# A minibinder on the sheet of a DUF3710 domain-containing protein

The binder covers the face of a β-sheet in its target, a DUF3710 domain-containing protein, along with an exposed strand edge and nearby loops. This surface mixes hydrophobic side chains with polar and charged ones. The 64-residue minibinder lays its first helix on the face and pairs its second strand with the edge, while its first strand runs beside a target loop.

Target sequence: MGWLFGRSKEVKSSKDVDEVVKLKTGPWDFNDEDAPDFSDYLDFGSIYIPYFQGIELRVKKQRENGQVIGATVTYGSSSVEVEAFAAPKSTGIWNEVCKDLLDGNSQACTAQGEFGTELLLPVKVGEKSITTRIVGVDGPRWMLRGVFSGPAATELAENNNETKQLDEWFKGIVVNRGEEPLAPRDLIPMHEPLTREEKESAQKLEENNDESNSSSEENADDALKKEDKPLGYDQQVDVKTTLSRGPMFSEVR

Starting binder sequence: MDFLLSIISFLKMVVAAKENPELYPPPPLPSPRRRRLRYRLPPVKVEPSSPFEYYGVAFYEEEQ

Modelled complex:
Amino acid sequence: MGWLFGRSKEVKSSKDVDEVVKLKTGPWDFNDEDAPDFSDYLDFGSIYIPYFQGIELRVKKQRENGQVIGATVTYGSSSVEVEAFAAPKSTGIWNEVCKDLLDGNSQACTAQGEFGTELLLPVKVGEKSITTRIVGVDGPRWMLRGVFSGPAATELAENNNETKQLDEWFKGIVVNRGEEPLAPRDLIPMHEPLTREEKESAQKLEENNDESNSSSEENADDALKKEDKPLGYDQQVDVKTTLSRGPMFSEVR
Amino acid sequence: MDFLLSIISFLKMVVAAKENPELYPPPPLPSPRRRRLRYRLPPVKVEPSSPFEYYGVAFYEEEQ
């Protein structure tokens, strides 16, 4: 059944325009049945991002505590930074954030774009004024903000491939708010990005450790009455066994 | 206001990375074999007073 491909895009062009349901596009909630298959995405915990050849990925951390709070992607001359924020269950927050930015920055303006209301905000960096395009998308208990720079901030997607590619990248993002209590507008914490392979390797190591930690350890209790001491501690400084920042997570530093 | 500081830091990172390409090499080119390599690129230095740090991550698929 062609029109049932789930593409719906052919349906979008049907003659029943009055009753055309707007095709939902991303970014997506983790629990949305219409979300893309993100099993091969980069897993930051609270967001999952697609990747494609030619992007350069950077991770944003808070300096004071090392907490991962954002991701940036550079493609050609354009970049985009994404961060996720907690939002109330009953309403989104992007309109309020827009209003605050407009009130605080007389040179800011809005435009309607593919993601709804977008901000164009000139920002001074040194002696230069750099235009940013700021996008906010509200979802269940979250808001995802994207800050675009370069051609992706100033050129329409129909006129610029970098804008097109980064808009499509942003649409592919999946947000997992999770259950952690956060106040509205708080950053939703993330973790270092993991590939599917890294997650599978971590699971296998965990299974092996479980087997090696079976009843054998009780013997270690006794047998190690090794005269001294808090021996096990001495021999292993970080007994966080498995998986902390270990090889499977390949802590990149 | 908090949003503005975040945006300024992002733009400073973009400018720094663009002006110092030798410190931030491009991702490895794909090969005929699938390859997976994960490594951390040197962090982009944002001003020491900035509350944020950025570091690059590069990887690609590897065939085994």

All structures and outcomes here are computed, so every verdict reflects a prediction rather than a measured affinity. Each step makes one or more changes to the working design, the best binder so far, and is compared with it.

## The helix and the margins of the interface

Step 1 combines F3->W with R35->K. In the binder's helix, F3 rests against target F85, V97 and R145, while R35 in its first strand has no lasting partner. In the model, these changes leave binding to the target about as it is. W3 keeps the old contacts and adds target L101 and M143, and K35 remains unengaged. The site seems to have room for a larger ring, but neither change is kept.

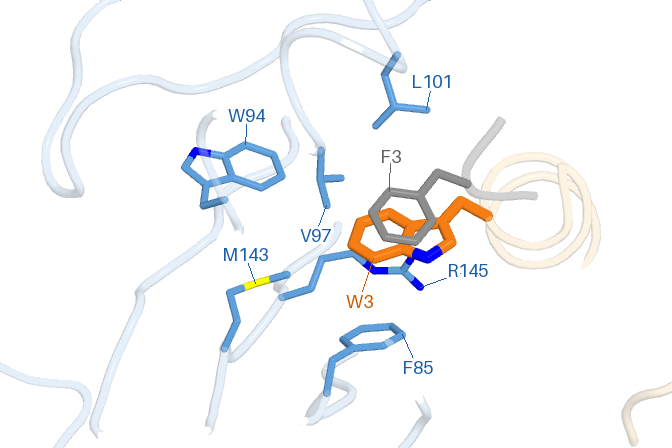
F3->W, with the old side chain in gray, the new one in orange, and target F85, V97, L101, M143 and R145 in blue. Here and below, any dashes link polar atoms that lie close in one sampled model; the description keeps to bonds found in a majority of the models.

Step 2 pairs F3->W with V57->I, at a second-strand residue whose backbone hydrogen-bonds to that of target L57. Computationally, this binder performs comparably to the working design. W3 again reaches target M143, and I57 keeps the backbone bond while adding packing against target L57, V59 and P193. The binder also shifts, loosening its packing on target S149 and E81, which may offset the gains.

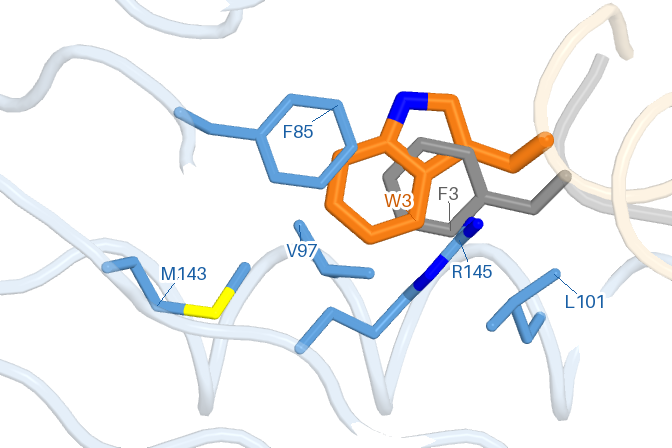
F3->W among target F85, V97, L101, M143 and R145.

Step 3 makes P48->E in a binder loop, where the proline only grazes target R63. The model suggests that the change has little effect on recognition of the target. Although the binder moves, E48 stays at the fringe of that arginine and forms no salt bridge. An opposite charge nearby is apparently not enough.

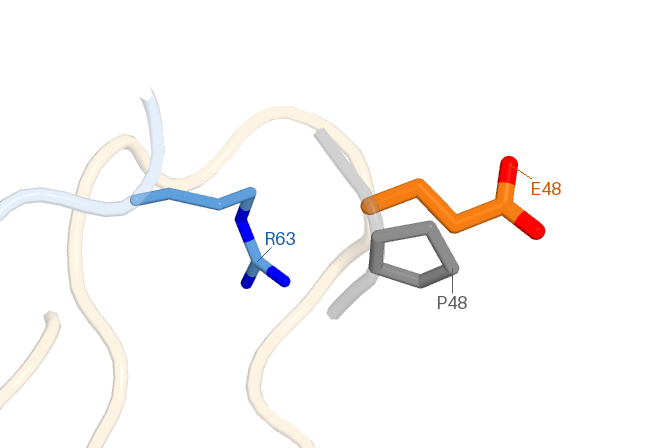
P48->E near target R63.

Step 4 makes F10->I in the helix, where the ring lies across target T72, S79, V80, E81, V147 and S149. Against the working design, predicted binding is weaker. I10 retains only target E81 and V147, probably because the shorter, β-branched side chain cannot span this patch.

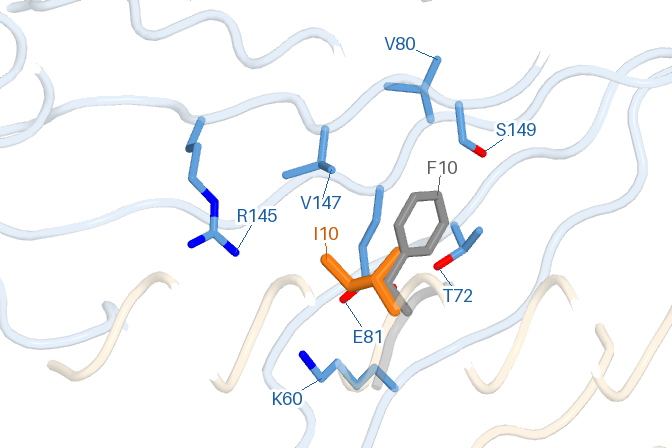
F10->I with target T72, V80, E81, V147 and S149.

## The first strand and its neighbours

Step 5 reverses a charge with R38->D. The arginine forms a salt bridge with target E198 and a hydrogen bond to the backbone of target P193. With this change, the modelled binder appears to bind about as tightly. D38 loses both interactions, but the binder resettles, bringing its L37 onto target P193 and its P27 and P30 onto target E56 and Y51. This packing may compensate.

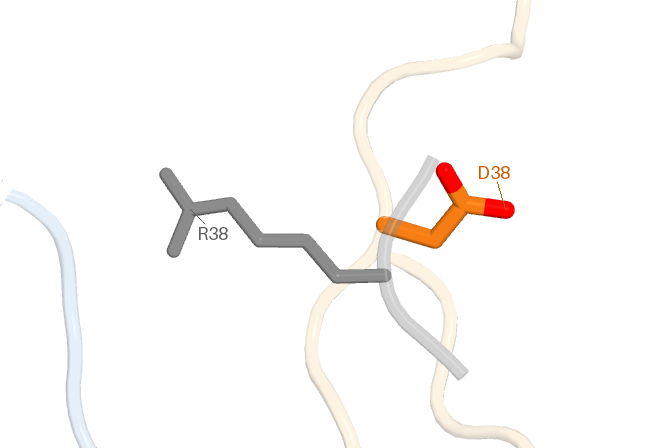
R38->D, with the old binder laid onto the new pose and no target residue close enough to draw.

Step 6 makes R36->Q, where the arginine brushes target T195 and E197. The change is predicted to leave binding essentially as it is. Q36 finds no regular partner, and the arginine probably had little to contribute.

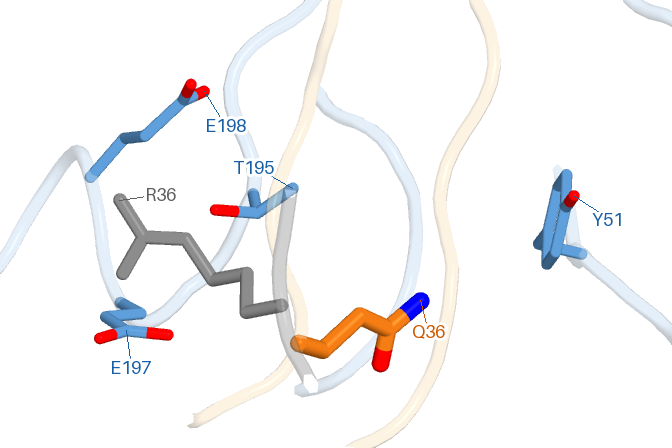
R36->Q near target Y51, T195, E197 and E198.

## The sheet face and the adjoining strand

Step 7 combines S6->P, F10->I and F52->D. Binder S6 hydrogen-bonds to target K60, E83 and R145, and binder F10 covers the patch around target E81. In the second strand, F52 lies against target K60 and I69 and bonds through its backbone to target R63. Computationally, this binder compares very unfavorably with the working design. It cannot be placed reliably on the target, so no new contacts can be read. Proline removes a hydroxyl and can disturb a helix, and aspartate replaces a packing ring with a charge. Either may add to the cost already seen for F10->I.

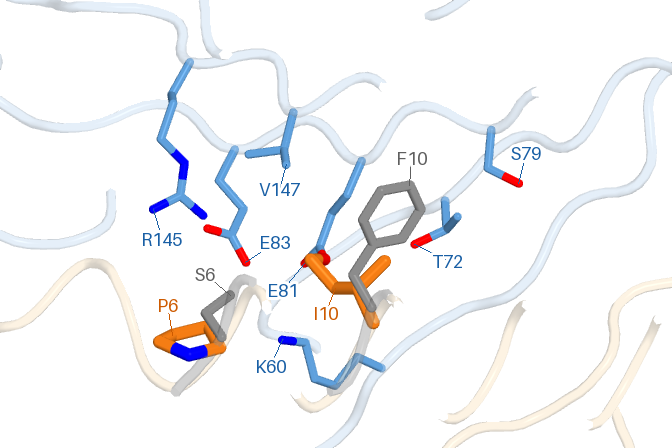
F10->I and S6->P with target K60, T72, E81, E83, R145 and V147.

Step 8 makes F10->K, again replacing the ring that stretches from target T72 to S149. The model suggests that recognition of the target is about the same. K10 lies along target T72, S79 and E81 and hydrogen-bonds to target S79, S149 and the backbone of V147. Lysine seems to supply the reach that isoleucine lacks, with its methylene groups packing and its amine meeting polar partners.

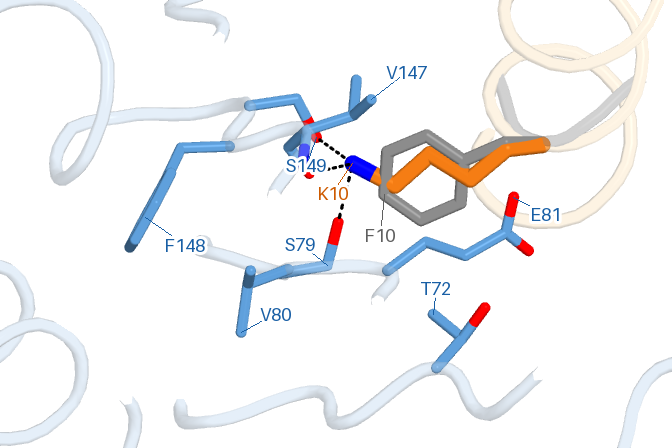
F10->K with target T72, S79, E81, V147 and S149.

Step 9 combines F3->W, R36->G and G56->N. Binder F3 sits against target F85, V97 and R145, binder R36 skims target T195 and E197, and binder G56 makes only slight contact with target L57 and R58. Against the working design, predicted binding is stronger, and all three changes are carried forward. W3 adds target M143, G36 stays peripheral, and N56 packs against and hydrogen-bonds to target R58. Binder I8 and K12 also meet target V123 and V125, while binder R38 loses its polar contacts. Since F3->W brings no gain in the earlier pairs, N56 is a plausible contributor, but its effect is not isolated.

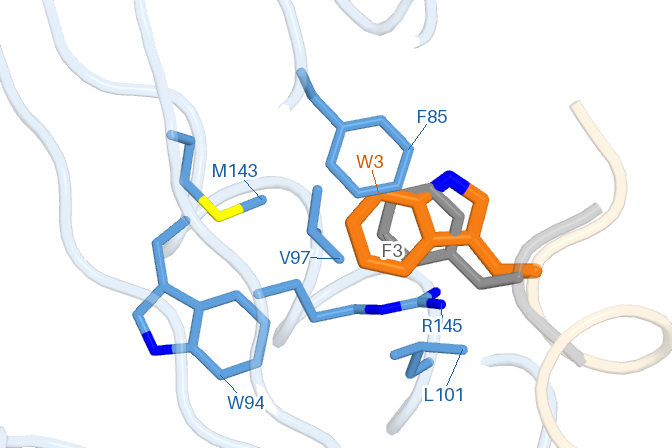
F3->W with target F85, W94, V97, M143 and R145.

Step 10 makes F10->Y, L11->F and P51->R. Beside the F10 ring, binder L11 nestles among target V123, V125, I130 and T132, while binder P51 shares a backbone hydrogen bond with target R63. With these changes, the modelled binder appears to bind far less tightly. Y10 keeps the ring's contacts and adds hydrogen bonds, and R51 keeps the backbone bond. However, F11 loses target T132, and binder S6 loses its bond to target R145. Larger neighbouring side chains may seat the helix poorly, though the contacts do not explain so large a drop.

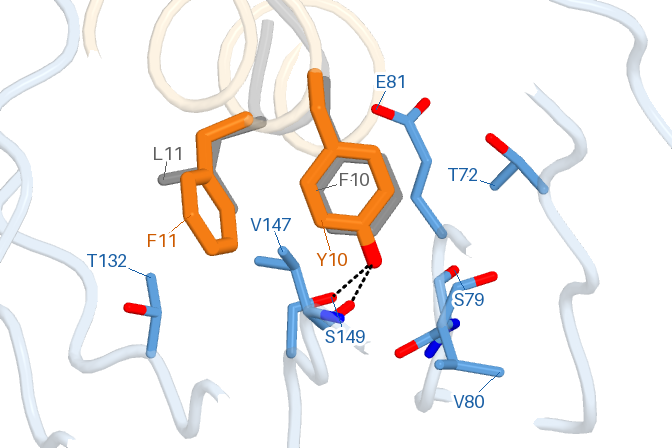
F10->Y and L11->F with target T72, S79, V80, T132, V147 and S149.

## Around the strand edge

Step 11 makes F52->S, removing the ring that rests on target K60 and I69. Computationally, this binder compares unfavorably with the working design. S52 only skims target K61, Q62 and R63, and the binder shifts, losing first-strand contacts with target P193 and T195. The ring probably steadies the strand by covering the isoleucine and the lysine's hydrocarbon stem, which serine is too small to do.

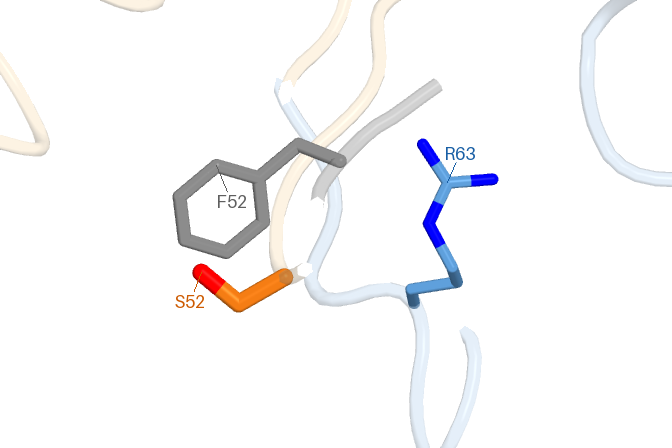
F52->S near target R63, with the old binder laid onto the new pose.

Step 12 combines R35->K, P48->E and S50->F. The backbone of binder R35 bonds to target T195 and E197. Target R63 is lightly touched by binder P48 and hydrogen-bonded by the backbone of binder S50. The model suggests that recognition is largely unaffected, and the changes are not kept. K35 makes only glancing contacts, E48 stays marginal, and F50 preserves the backbone bond, which presumably depends little on the side chain.

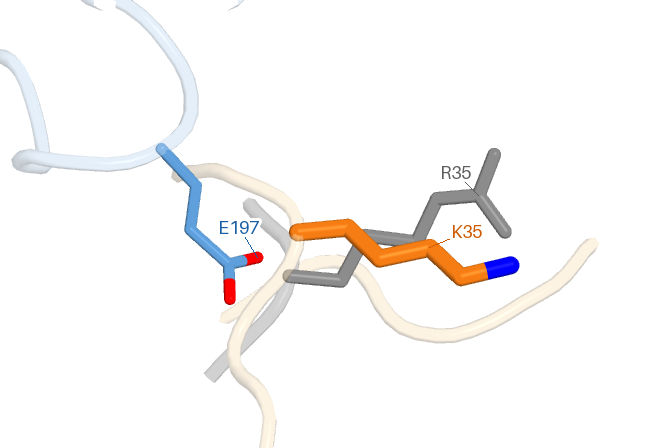
R35->K near target E197.

Step 13 pairs V14->L in the helix with S50->L in the loop. Binder V14 scarcely reaches target S79 and S149, and binder S50 has its backbone bond to target R63. Relative to the working design, computed binding is stronger, and both changes are carried forward. L14 now rests on target S79, L50 keeps its bond, and the backbone of binder F52 regains a bond to target R63. The longer leucine at position 14 may close a gap over the sheet, although neither change is tested alone.

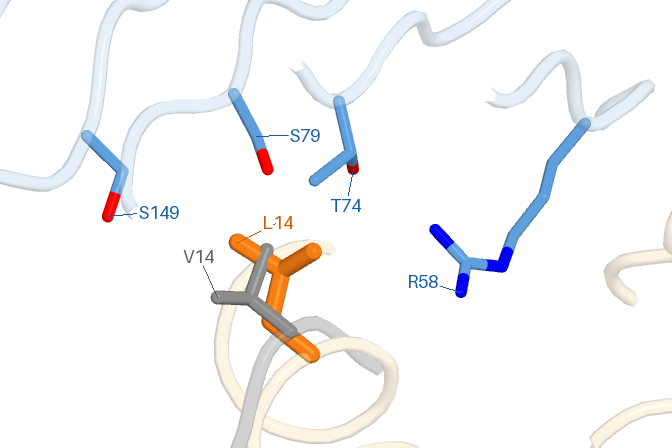
V14->L with target R58, T74, S79 and S149.

Step 14 combines P30->V, F52->Y and Y55->R. Binder P30 contacts target Y51, binder F52 covers target K60, Q62 and I69, and binder Y55 lies against target K61 while pairing with the backbone of target V59. With these changes, the binder is expected to bind less tightly. The backbone bonds at positions 52 and 55 survive, but packing on target Y51, Q62 and K61 is lost, as is the salt bridge from binder E53 to target R63. Arginine beside target K61 may also be repelled, but the loss cannot be assigned to one change.

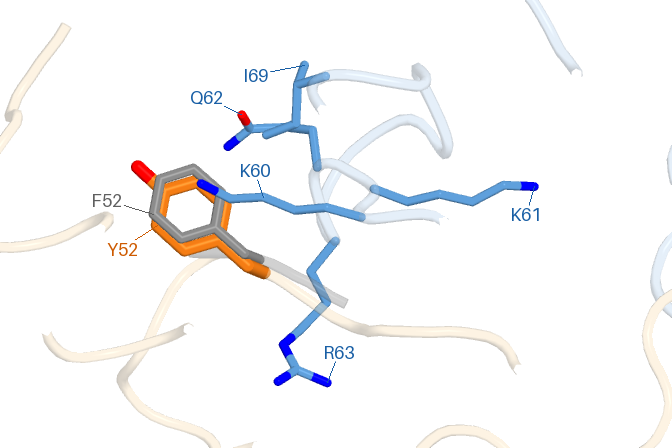
F52->Y with target K60, K61, Q62, R63 and I69.

## Where helix and strand meet on the sheet

Step 15 makes F10->G, L29->F and E62->D. Binder F10 spans its patch on the sheet, binder L29 grazes target Q53, and binder E62 has no stable contact. These changes are predicted to weaken binding to the target. G10 hardly reaches target E81, and neither F29 nor D62 engages. Binder S6 and I7 also lose target R145 and I134, respectively. Glycine is the likeliest cause, since it vacates the patch and favors helices poorly, though the loop changes may contribute.

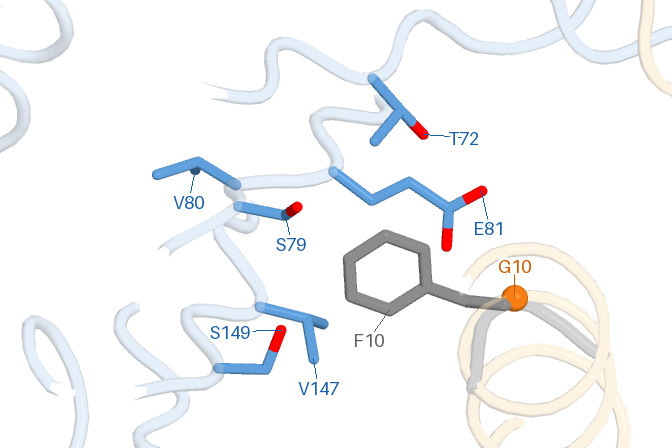
F10->G with target T72, S79, V80, E81, V147 and S149.

Step 16 pairs K12->L with Y54->Q. Binder K12 leans on target V125, while binder Y54 packs against target K60, T72 and E81 and hydrogen-bonds to that glutamate. Computationally, this binder fares far worse than the working design. L12 still meets target V125, but Q54 only brushes target R58, V59 and K60. The binder shifts, and its I7 and M13 lose target I134 and R58. This points to the tyrosine as an anchor, although its replacement is not tested alone.

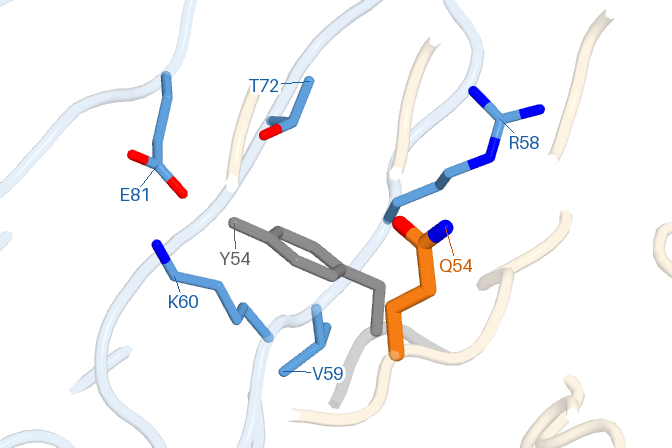
Y54->Q with target R58, V59, K60, T72 and E81.

Step 17 makes A17->V in the helix, where alanine only just reaches target R58. The model suggests that the change enhances recognition of the target, and it is carried forward. V17 packs against target R58, while binder N56 ceases to do so. Valine's extra methyl groups probably let the helix cover the hydrocarbon part of the arginine.

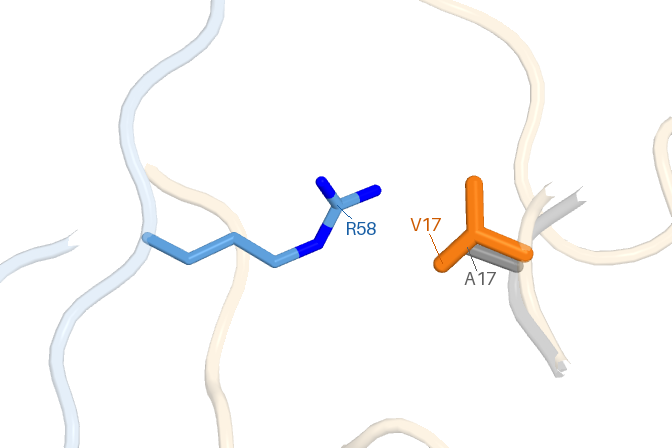
A17->V beside target R58.

## The interface as a whole

The best design is that of step 17, carrying F3->W, V14->L, A17->V, R36->G, S50->L and G56->N. Its predicted binding is far better than that of the starting binder, and its interface is modelled with confidence.

Final binder sequence: MDWLLSIISFLKMLVAVKENPELYPPPPLPSPRRRGLRYRLPPVKVEPSLPFEYYNVAFYEEEQ

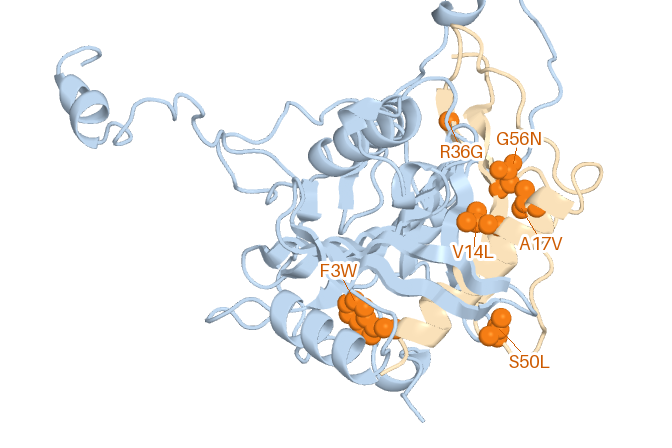
The whole final complex, with the target in pale blue, the binder in pale orange, and side chains that differ from the start as orange spheres.

On the sheet face, the predictions favor a helix with an aromatic residue at position 3, a serine at 6 bonding to target K60, E83 and R145, and aliphatic residues at 7 and 11. Position 10 appears to need reach: phenylalanine and lysine both serve, whereas isoleucine falls short. Modestly larger hydrophobic residues at 14 and 17 extend the packing to target S79 and R58, with the clearest evidence for V17.

Along the edge, they favor backbone pairing with target L57, V59, K61 and R63, supported by the rings of binder F52, Y54 and Y55. Binder L37, Y39 and F59 cover the adjoining target loops, while the charges tried at binder positions 35, 36, 38 and 48 seem to matter little. The predictions argue against short side chains at 10 and small polar ones at 52. On the less direct evidence of combined changes, they also discourage proline at 6, enlarging 10 and 11 together, and giving up the tyrosine at 54 or 55.